# Side-chain replacements in a nanobody modelled against a glutaredoxin domain

The starting design was a nanobody (VHH) set against a glutaredoxin domain-containing protein from Bacillaceae, with all three CDRs and part of its framework facing the target.

Target sequence: MKKNYGVTVFTMPHCPACINLKKWLIKENITFTEKDIIKDLKAQKEFEDLSLKYTPTIFIENGEETHKFIGAPIKELEKILLSESSSK

Starting nanobody: QVQLQESGGGLVQPGGSLRLSCAASGSINSNQYVGWYRQAPGKQREPVAISFSPSDNYYAEPVKGRFTISRDNAQNKVYLQMNSLKPEDTAVYYCWLFDRRQMKFSWGQGTQVTVSS

Predicted complex (target, then binder):
Amino acid sequence: MKKNYGVTVFTMPHCPACINLKKWLIKENITFTEKDIIKDLKAQKEFEDLSLKYTPTIFIENGEETHKFIGAPIKELEKILLSESSSK
Amino acid sequence: QVQLQESGGGLVQPGGSLRLSCAASGSINSNQYVGWYRQAPGKQREPVAISFSPSDNYYAEPVKGRFTISRDNAQNKVYLQMNSLKPEDTAVYYCWLFDRRQMKFSWGQGTQVTVSS
């Protein structure tokens, strides 16, 4: 089983990196919350309040740590979301 | 800071039409998304129509086929043609702009549209 992380992605329409990221998340069966900063006014306000400057922006949380990524850095995301030791 | 000023709101009977206009103080080109949101009494503001480019638009489901967004980049204006108006369309309509280069949002002050017999 994959690690138990909360994944949140800030996106907007006409964003190729956003499309690429969502396709990868779906392919890897990773549950995520999409926050479209254009269509979702609450997401728009969060984006501004956090002073974010780029889409996609990804937050990965497990209750103790929050990881933030800009763009679609698939290899870095694999290390956090898909990397499991052989031990259970 | 881009300033936006709406016009064209008013009172109209069900089935009628209105055309909203929005004048922008800055450029509307490929770096700007422009559009219209609305807020009905007691409800949250919601997107109505957004122009991503002259040929690529989004419409909220309740307005598809009845509303048409267009832009005039040369005049820095955006329009909303509203046909077959219903009482449910009663709201304050806000012009909206997103500058993709700066990643900043701008809002107009709103224009009232009331659809009532």
């Amino acid at each position: 089983m994959k690690k138990n992380y909360g994944v949140t992605v800030f996106t907007m329409p006409h964003c190729p990196a956003c499309i690429n990221l969502k396709k990868w998340l779906i392919k890897e069966n990773i549950t995520f919350t999409e926050k479209d900063i254009i269509k979702d006014l609450k997401a728009q306000k969060e984006f501004e309040d956090l002073s974010l400057k780029y889409t996609p922006t990804i937050f990965i949380e497990n209750g103790e740590e929050t990881h933030k990524f800009i763009g679609a850095p698939i290899k870095e995301l694999e290390k956090i979301l898909l990397s499991e030791s052989s031990s259970k | 800071q881009v300033q936006l000023q709406e016009s064209g709101g008013g009172l109209v009977q069900p089935g009628g039409s209105l055309r909203l206009s929005c004048a922008a103080s800055g450029s509307i080109n490929s770096n700007q998304y422009v559009g219209w949101y609305r807020q009905a009494p007691g409800k949250q503001r919601e997107p109505v129509a957004i122009s991503f480019s002259p040929s690529d638009n989004y419409y909220a489901e309740p307005v598809k086929g009845r509303f048409t967004i267009s832009r005039d980049n040369a005049q820095n204006k955006v329009y909303l043609q509203m046909n077959s108006l219903k009482p449910e369309d009663t709201a304050v309509y806000y012009c909206w702009l997103f500058d993709r280069r700066q990643m900043k949002f701008s809002w107009g002050q709103g224009t009232q549209v009331t659809v009532s017999s």

Residues are numbered sequentially along each chain, without an antibody numbering scheme. All structures and effects described here were predicted by computation, and none was measured.

The target's Ile38 lay at the centre of the interface, touched by nanobody Tyr33, Trp96 and Phe98, with its backbone hydrogen-bonded to framework Tyr37. On one side, nanobody Tyr33, Phe52 and Asp56 met the target loop carrying Pro13 and His14. On the other, CDR3 residues Met103 and Phe105 reached the target's helical Gln44, Phe47 and Glu48 and neighbouring loops. Framework Tyr37, Arg45 and Trp107 surrounded target Leu41.

Each mutant was built from and compared with the best design so far, called the reference.

## P54E

The P54E replacement left predicted binding essentially unchanged. Neither proline nor glutamate at this CDR2 position kept a steady contact with the target, which probably explains the tolerance. Nanobody Tyr33 lost its contact with target Ile38, at no evident cost.

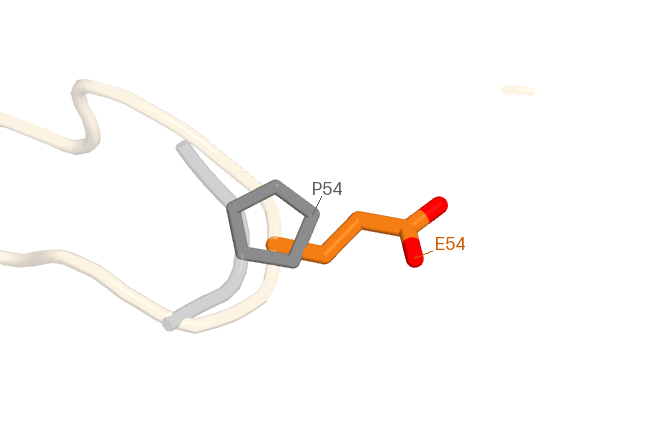
The P54E site, with the old side chain gray and the new one orange; target residues, blue in these close-ups, are too distant to appear here. Each close-up shows one of several predicted models, with close polar atoms joined by dashes; the text goes by what most predictions agree on, which may be fewer bonds.

## D56N

With D56N, also in CDR2, computed binding stayed about level. Aspartate had both packed against and hydrogen-bonded to target His14, whereas asparagine kept only the hydrogen bond. A neutral amide thus seemed to serve as well as a negative charge.

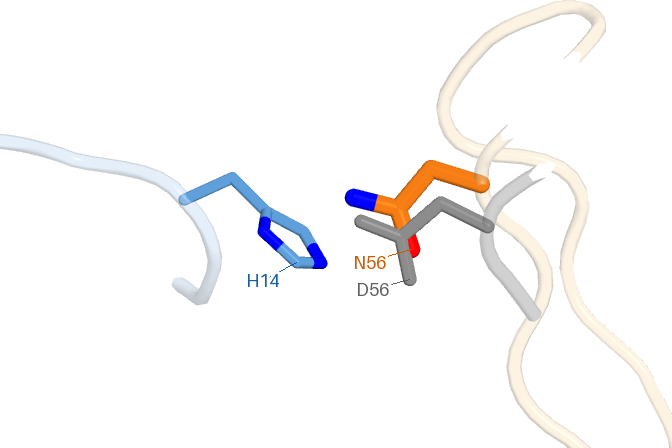
D56N beside target His14.

## F105L

F105L was predicted to impair binding. The CDR3 phenylalanine had rested against target Ile37, Gln44 and Glu48, but the mutant could not be placed reliably on the target. Leucine, branched and without a flat ring, may have suited this partly polar surface poorly.

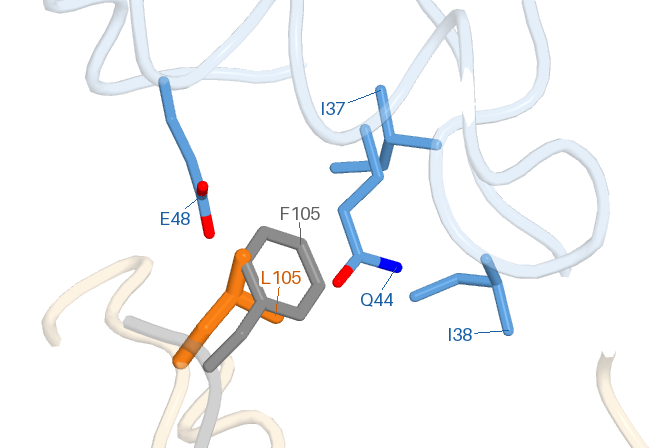
F105L with target Ile37, Ile38, Gln44 and Glu48.

## Y33S+D56R+F98L+F105Y

For Y33S+D56R+F98L+F105Y, the predicted effect was strongly negative, and no dependable binding geometry emerged. The mutant removed two nanobody rings from target Ile38: Tyr33, which also hydrogen-bonded to the target's Pro13 backbone, and Phe98, which also covered target Met12. It changed the partners of target His14 and Gln44 as well. Lost aromatic packing was a plausible cause, but no single replacement could be blamed.

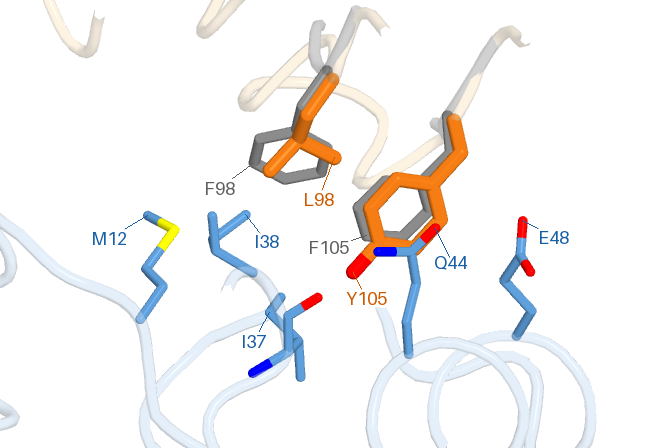
F105Y and F98L superimposed on the reference pose, near target Met12, Ile37, Ile38, Gln44 and Glu48.

## Y58M

Y58M made little difference to predicted binding. Methionine lay against target Lys39 as the CDR2 tyrosine had, suggesting that this contact needed no ring. Nanobody Tyr33 lost both its hydrogen bond to target Pro13 and its packing on Ile38, and the contacts did not explain why this went unpenalized.

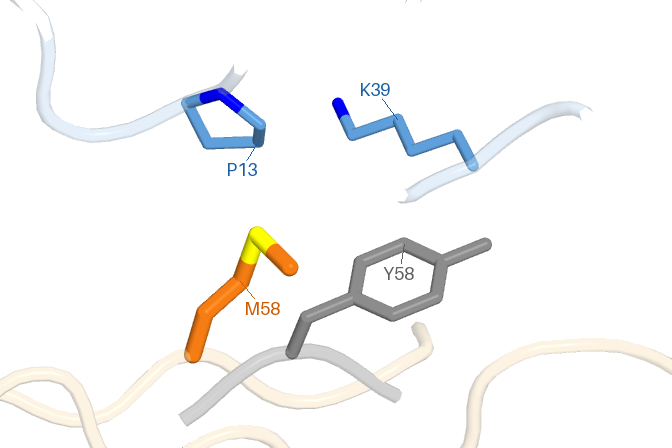
Y58M with target Pro13 and Lys39.

## R100G

The predicted effect of R100G was neutral. This CDR3 arginine had only grazed target Met12 and His14, and glycine made no lasting contact, so the long side chain had apparently contributed little.

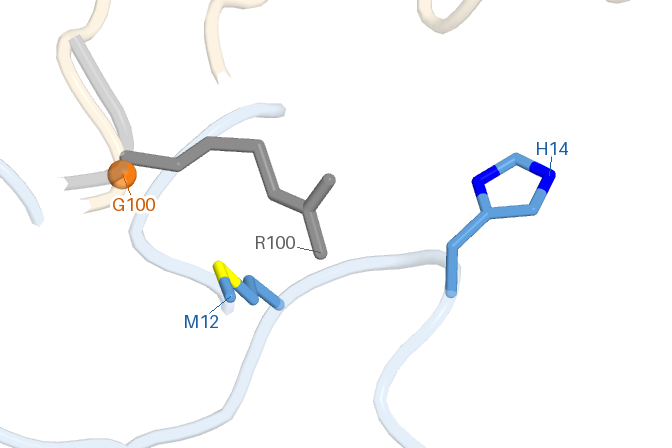
R100G near target Met12 and His14.

## F105N

The F105N mutant was expected to bind about as well as the reference. Asparagine exchanged the ring's packing for a hydrogen bond to target Gln44. Elsewhere, nanobody Phe52 gained contact with target Lys39, while Met103 lost target Lys53 and Tyr54. A polar partner for Gln44 may have compensated for the missing ring in a way that leucine could not.

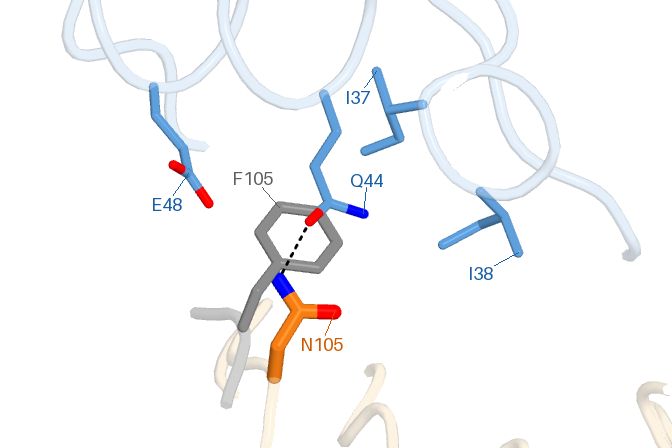
F105N with target Ile37, Ile38, Gln44 and Glu48.

## Y58E+W96N+R100M+F105Y

Computed binding held steady with Y58E+W96N+R100M+F105Y. In the nanobody, Glu58 formed a salt bridge with target Lys39, Met100 packed against target Met12, and Tyr105 hydrogen-bonded to the target's Ile37 backbone while still covering Gln44 and Glu48. Asn96 gave up the tryptophan's contact with target Ile38, although nanobody Ile50 now packed there. Gains and losses may have cancelled, and the starting design remained the reference.

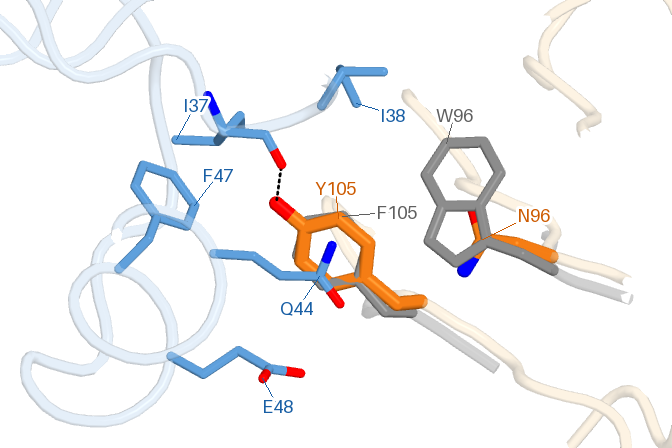
F105Y and W96N with target Ile37, Ile38, Gln44, Phe47 and Glu48.

## Y33W

Y33W, in CDR1, was predicted to improve binding. Tyrosine had touched target Ile38 and hydrogen-bonded to the Pro13 backbone. Tryptophan lost that bond but spread across target Met12, Pro13, His14 and Ile38, and nanobody Phe105 also gained contact with Ile38. Broad coverage of this largely nonpolar patch by the indole appeared to be worth more than the hydrogen bond. The mutant became the reference.

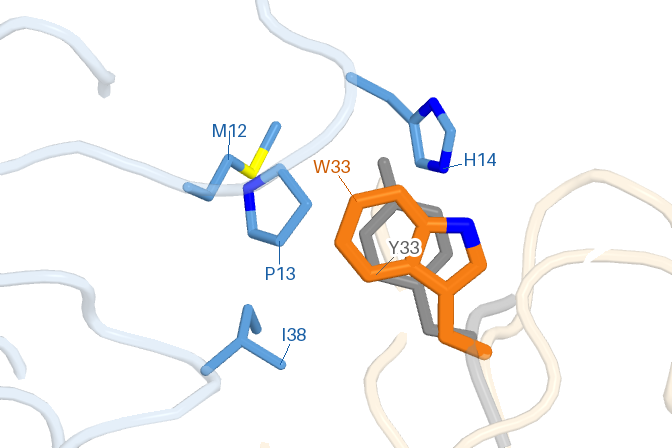
Y33W with target Met12, Pro13, His14 and Ile38.

## Y58E

Tested alone on the new reference, Y58E had no appreciable predicted effect. A salt bridge with target Lys39 took the place of the tyrosine's packing. Such a pair competes with water for both charges, which may be why it offered no net advantage.

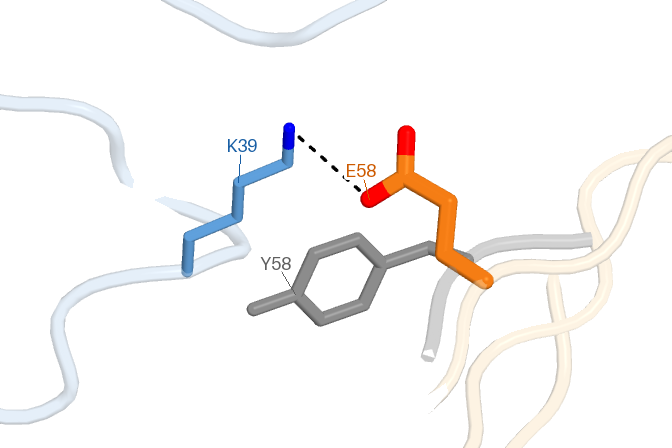
Y58E beside target Lys39.

## F52D

Computed binding went down sharply with F52D. The CDR2 phenylalanine had packed against target Pro13 and His14, and with aspartate the complex had no convincing arrangement. A short, charged side chain presumably could not replace an aromatic face lying against these two rings.

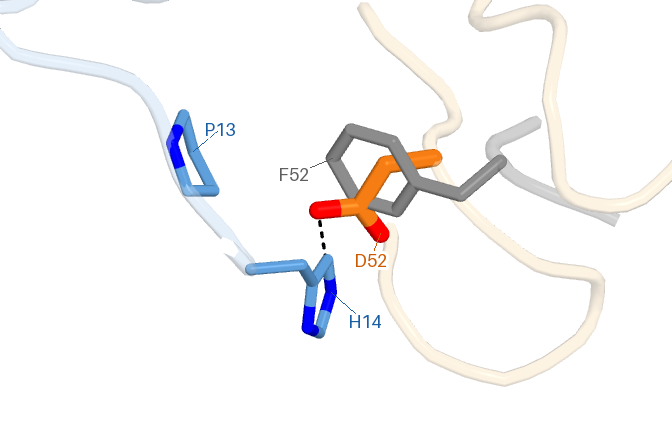
F52D with target Pro13 and His14.

## I50F+D56V+W96V+M103Y

The I50F+D56V+W96V+M103Y mutant was expected to be a weaker binder, despite some new contacts. Nanobody Phe50 packed against target Ile38, which isoleucine had only brushed. Tyr103 kept the methionine's contacts with target Met12, Phe47 and Lys53, added Tyr54 and Thr55, and hydrogen-bonded to the side chain and backbone of Thr55. Its neighbour Lys104 no longer lay near the like-charged target Lys53.

However, nanobody Val56 touched target His14 without hydrogen bonding, and Val96 lost the tryptophan's packing on Ile38 and the hydrogen bond it made to Gln44 in the reference. Nanobody Trp33 and Phe98 also lost contact with Ile38. Disruption around this central residue may have outweighed the gains, although the four effects could not be separated.

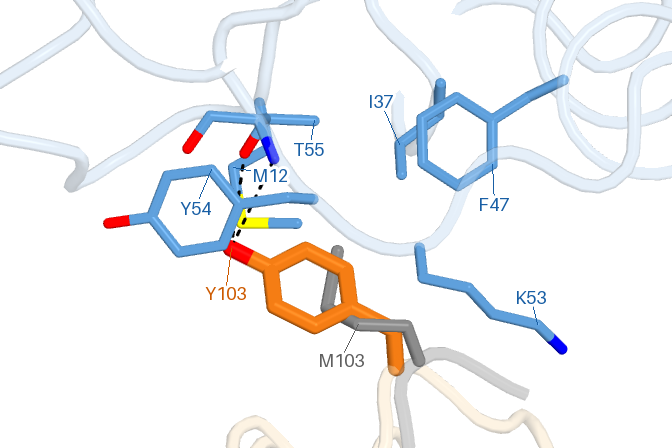
M103Y with target Met12, Ile37, Phe47, Lys53, Tyr54 and Thr55.

## I50L+Y58R+F98R+F105Y

I50L+Y58R+F98R+F105Y was predicted to bind far more weakly, and its position on the target was uncertain. In the reference geometry, nanobody Arg98 would bring a charge against the nonpolar target Met12 and Ile38, and Arg58 would face the positively charged Lys39. Either seemed a likelier cause than the conservative replacements at positions 50 and 105, but neither was tested alone.

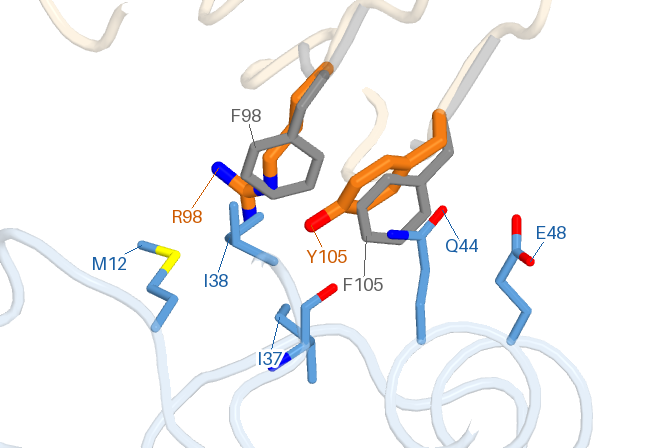
F105Y and F98R superimposed on the reference pose, near target Met12, Ile37, Ile38, Gln44 and Glu48.

## F52Y

The predicted effect of F52Y was positive. Tyrosine preserved the phenylalanine's packing against target Pro13 and His14, consistent with a preference for a ring here. No new contact appeared, so the benefit of the hydroxyl remained unexplained. The replacement joined Y33W in the reference.

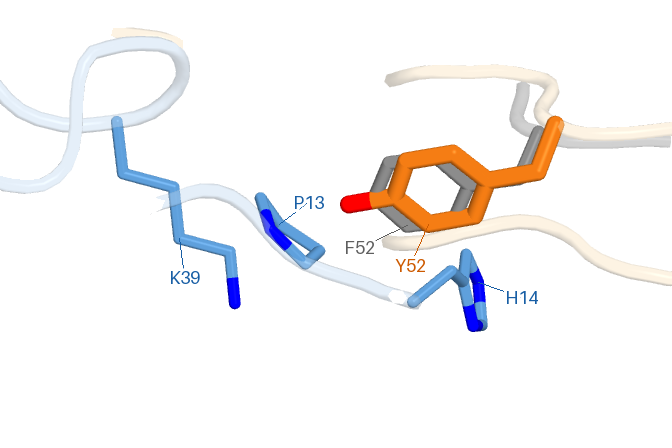
F52Y with target Pro13, His14 and Lys39.

## I50R+P54E+Q102T+M103F

The I50R+P54E+Q102T+M103F mutant was predicted to bind more tightly. Nanobody Phe103 retained the methionine's contacts in this reference, with target Met12, Phe47, Lys53 and Tyr54, and extended them to Thr55. Arg50 packed against target Ile38 and Lys39, probably through its long aliphatic stem, where isoleucine had scarcely reached Ile38. Nanobody Phe98 gained target Ile37, while Tyr58 lost Lys39.

Positions 54 and 102 made no steady target contact before or after. Added packing at 50 and 103 was therefore the likelier source of the gain, though this mutant could not apportion it. All four replacements were carried into the reference.

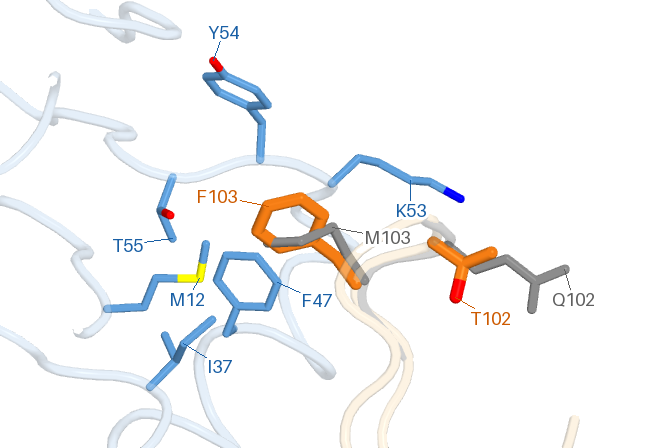
M103F and Q102T with target Met12, Ile37, Phe47, Lys53, Tyr54 and Thr55.

## F103L

With F103L, computed binding went down. Leucine still touched target Met12, Phe47, Lys53 and Tyr54 but no longer reached Thr55. This single replacement suggested that the larger, flat phenylalanine filled the site better, and that hydrophobicity alone was insufficient.

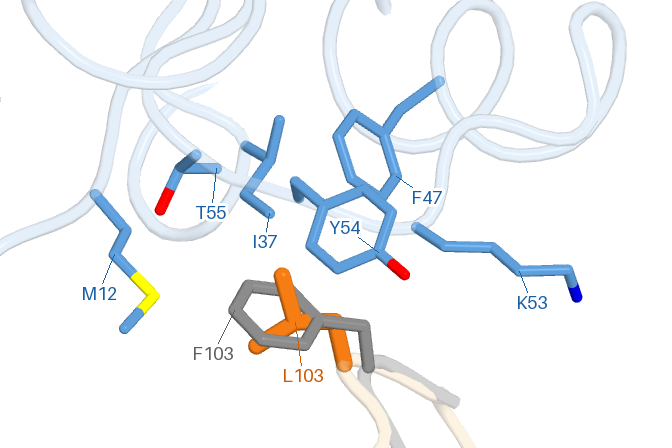
F103L with target Met12, Ile37, Phe47, Lys53, Tyr54 and Thr55.

## K104R

K104R neither raised nor lowered predicted binding appreciably. Both CDR3 side chains placed a positive charge near target Lys53, so any repulsion presumably persisted.

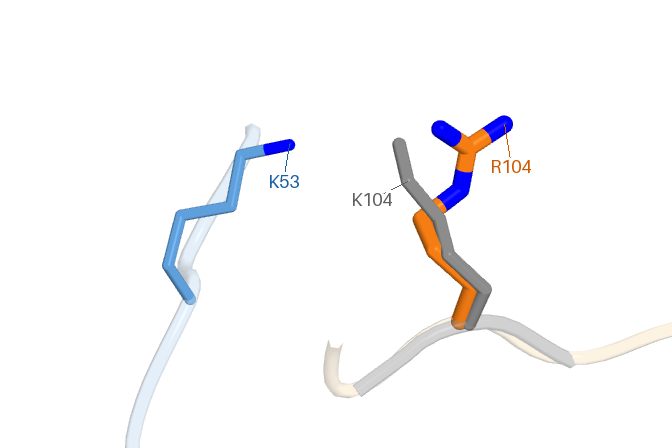
K104R beside target Lys53.

## Y52V

Y52V was predicted to impair binding severely, and the mutant had no well-defined placement. Valine was probably too short to cover target Pro13 and His14 as tyrosine had. Together with F52D, this suggested that the position needed a ring's size and shape, since a small side chain was unfavorable whether charged or nonpolar.

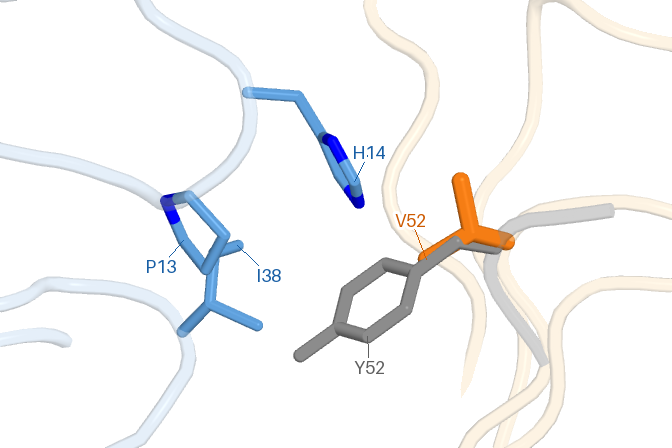
Y52V superimposed on the reference pose, near target Pro13, His14 and Ile38.

## The resulting design and the target's preferences

The best design carried Y33W+I50R+F52Y+P54E+Q102T+M103F. It was predicted to bind far more tightly than the starting nanobody, and its interface was modelled with confidence.

Final nanobody: QVQLQESGGGLVQPGGSLRLSCAASGSINSNQWVGWYRQAPGKQREPVARSYSESDNYYAEPVKGRFTISRDNAQNKVYLQMNSLKPEDTAVYYCWLFDRRTFKFSWGQGTQVTVSS

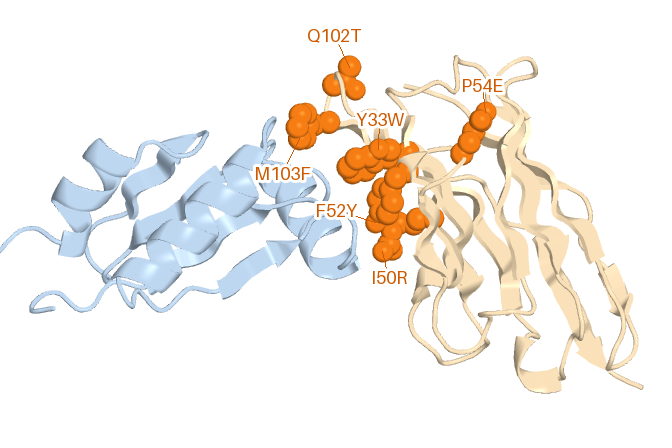
The final complex, with the target pale blue, the nanobody pale orange and the side chains that differ from the start shown as orange spheres.

The predictions favored large aromatic side chains at three nanobody positions: tryptophan at 33, spanning target Met12, Pro13, His14 and Ile38; tyrosine at 52, against Pro13 and His14; and phenylalanine at 103, across Met12, Phe47 and Lys53 to Thr55. Target Ile38 was further enclosed by nanobody Arg50, Trp96, Phe98 and Phe105, although the individual contributions of the first three were not isolated. The framework contacts with target Leu41 were retained but never varied.

Polar contacts appeared to sustain predicted binding without raising it. Aspartate or asparagine at nanobody position 56 could hydrogen-bond to target His14, and position 105 accepted asparagine as a partner for Gln44 in place of the ring. Position 58 tolerated methionine or glutamate, and positions 54 and 100 tolerated very different side chains.

The predictions argued against small residues at nanobody position 52 and leucine at 103 or 105. More tentatively, since the evidence came from combined replacements, they also argued against removing the ring at 98 or loosening several contacts with target Ile38 at once.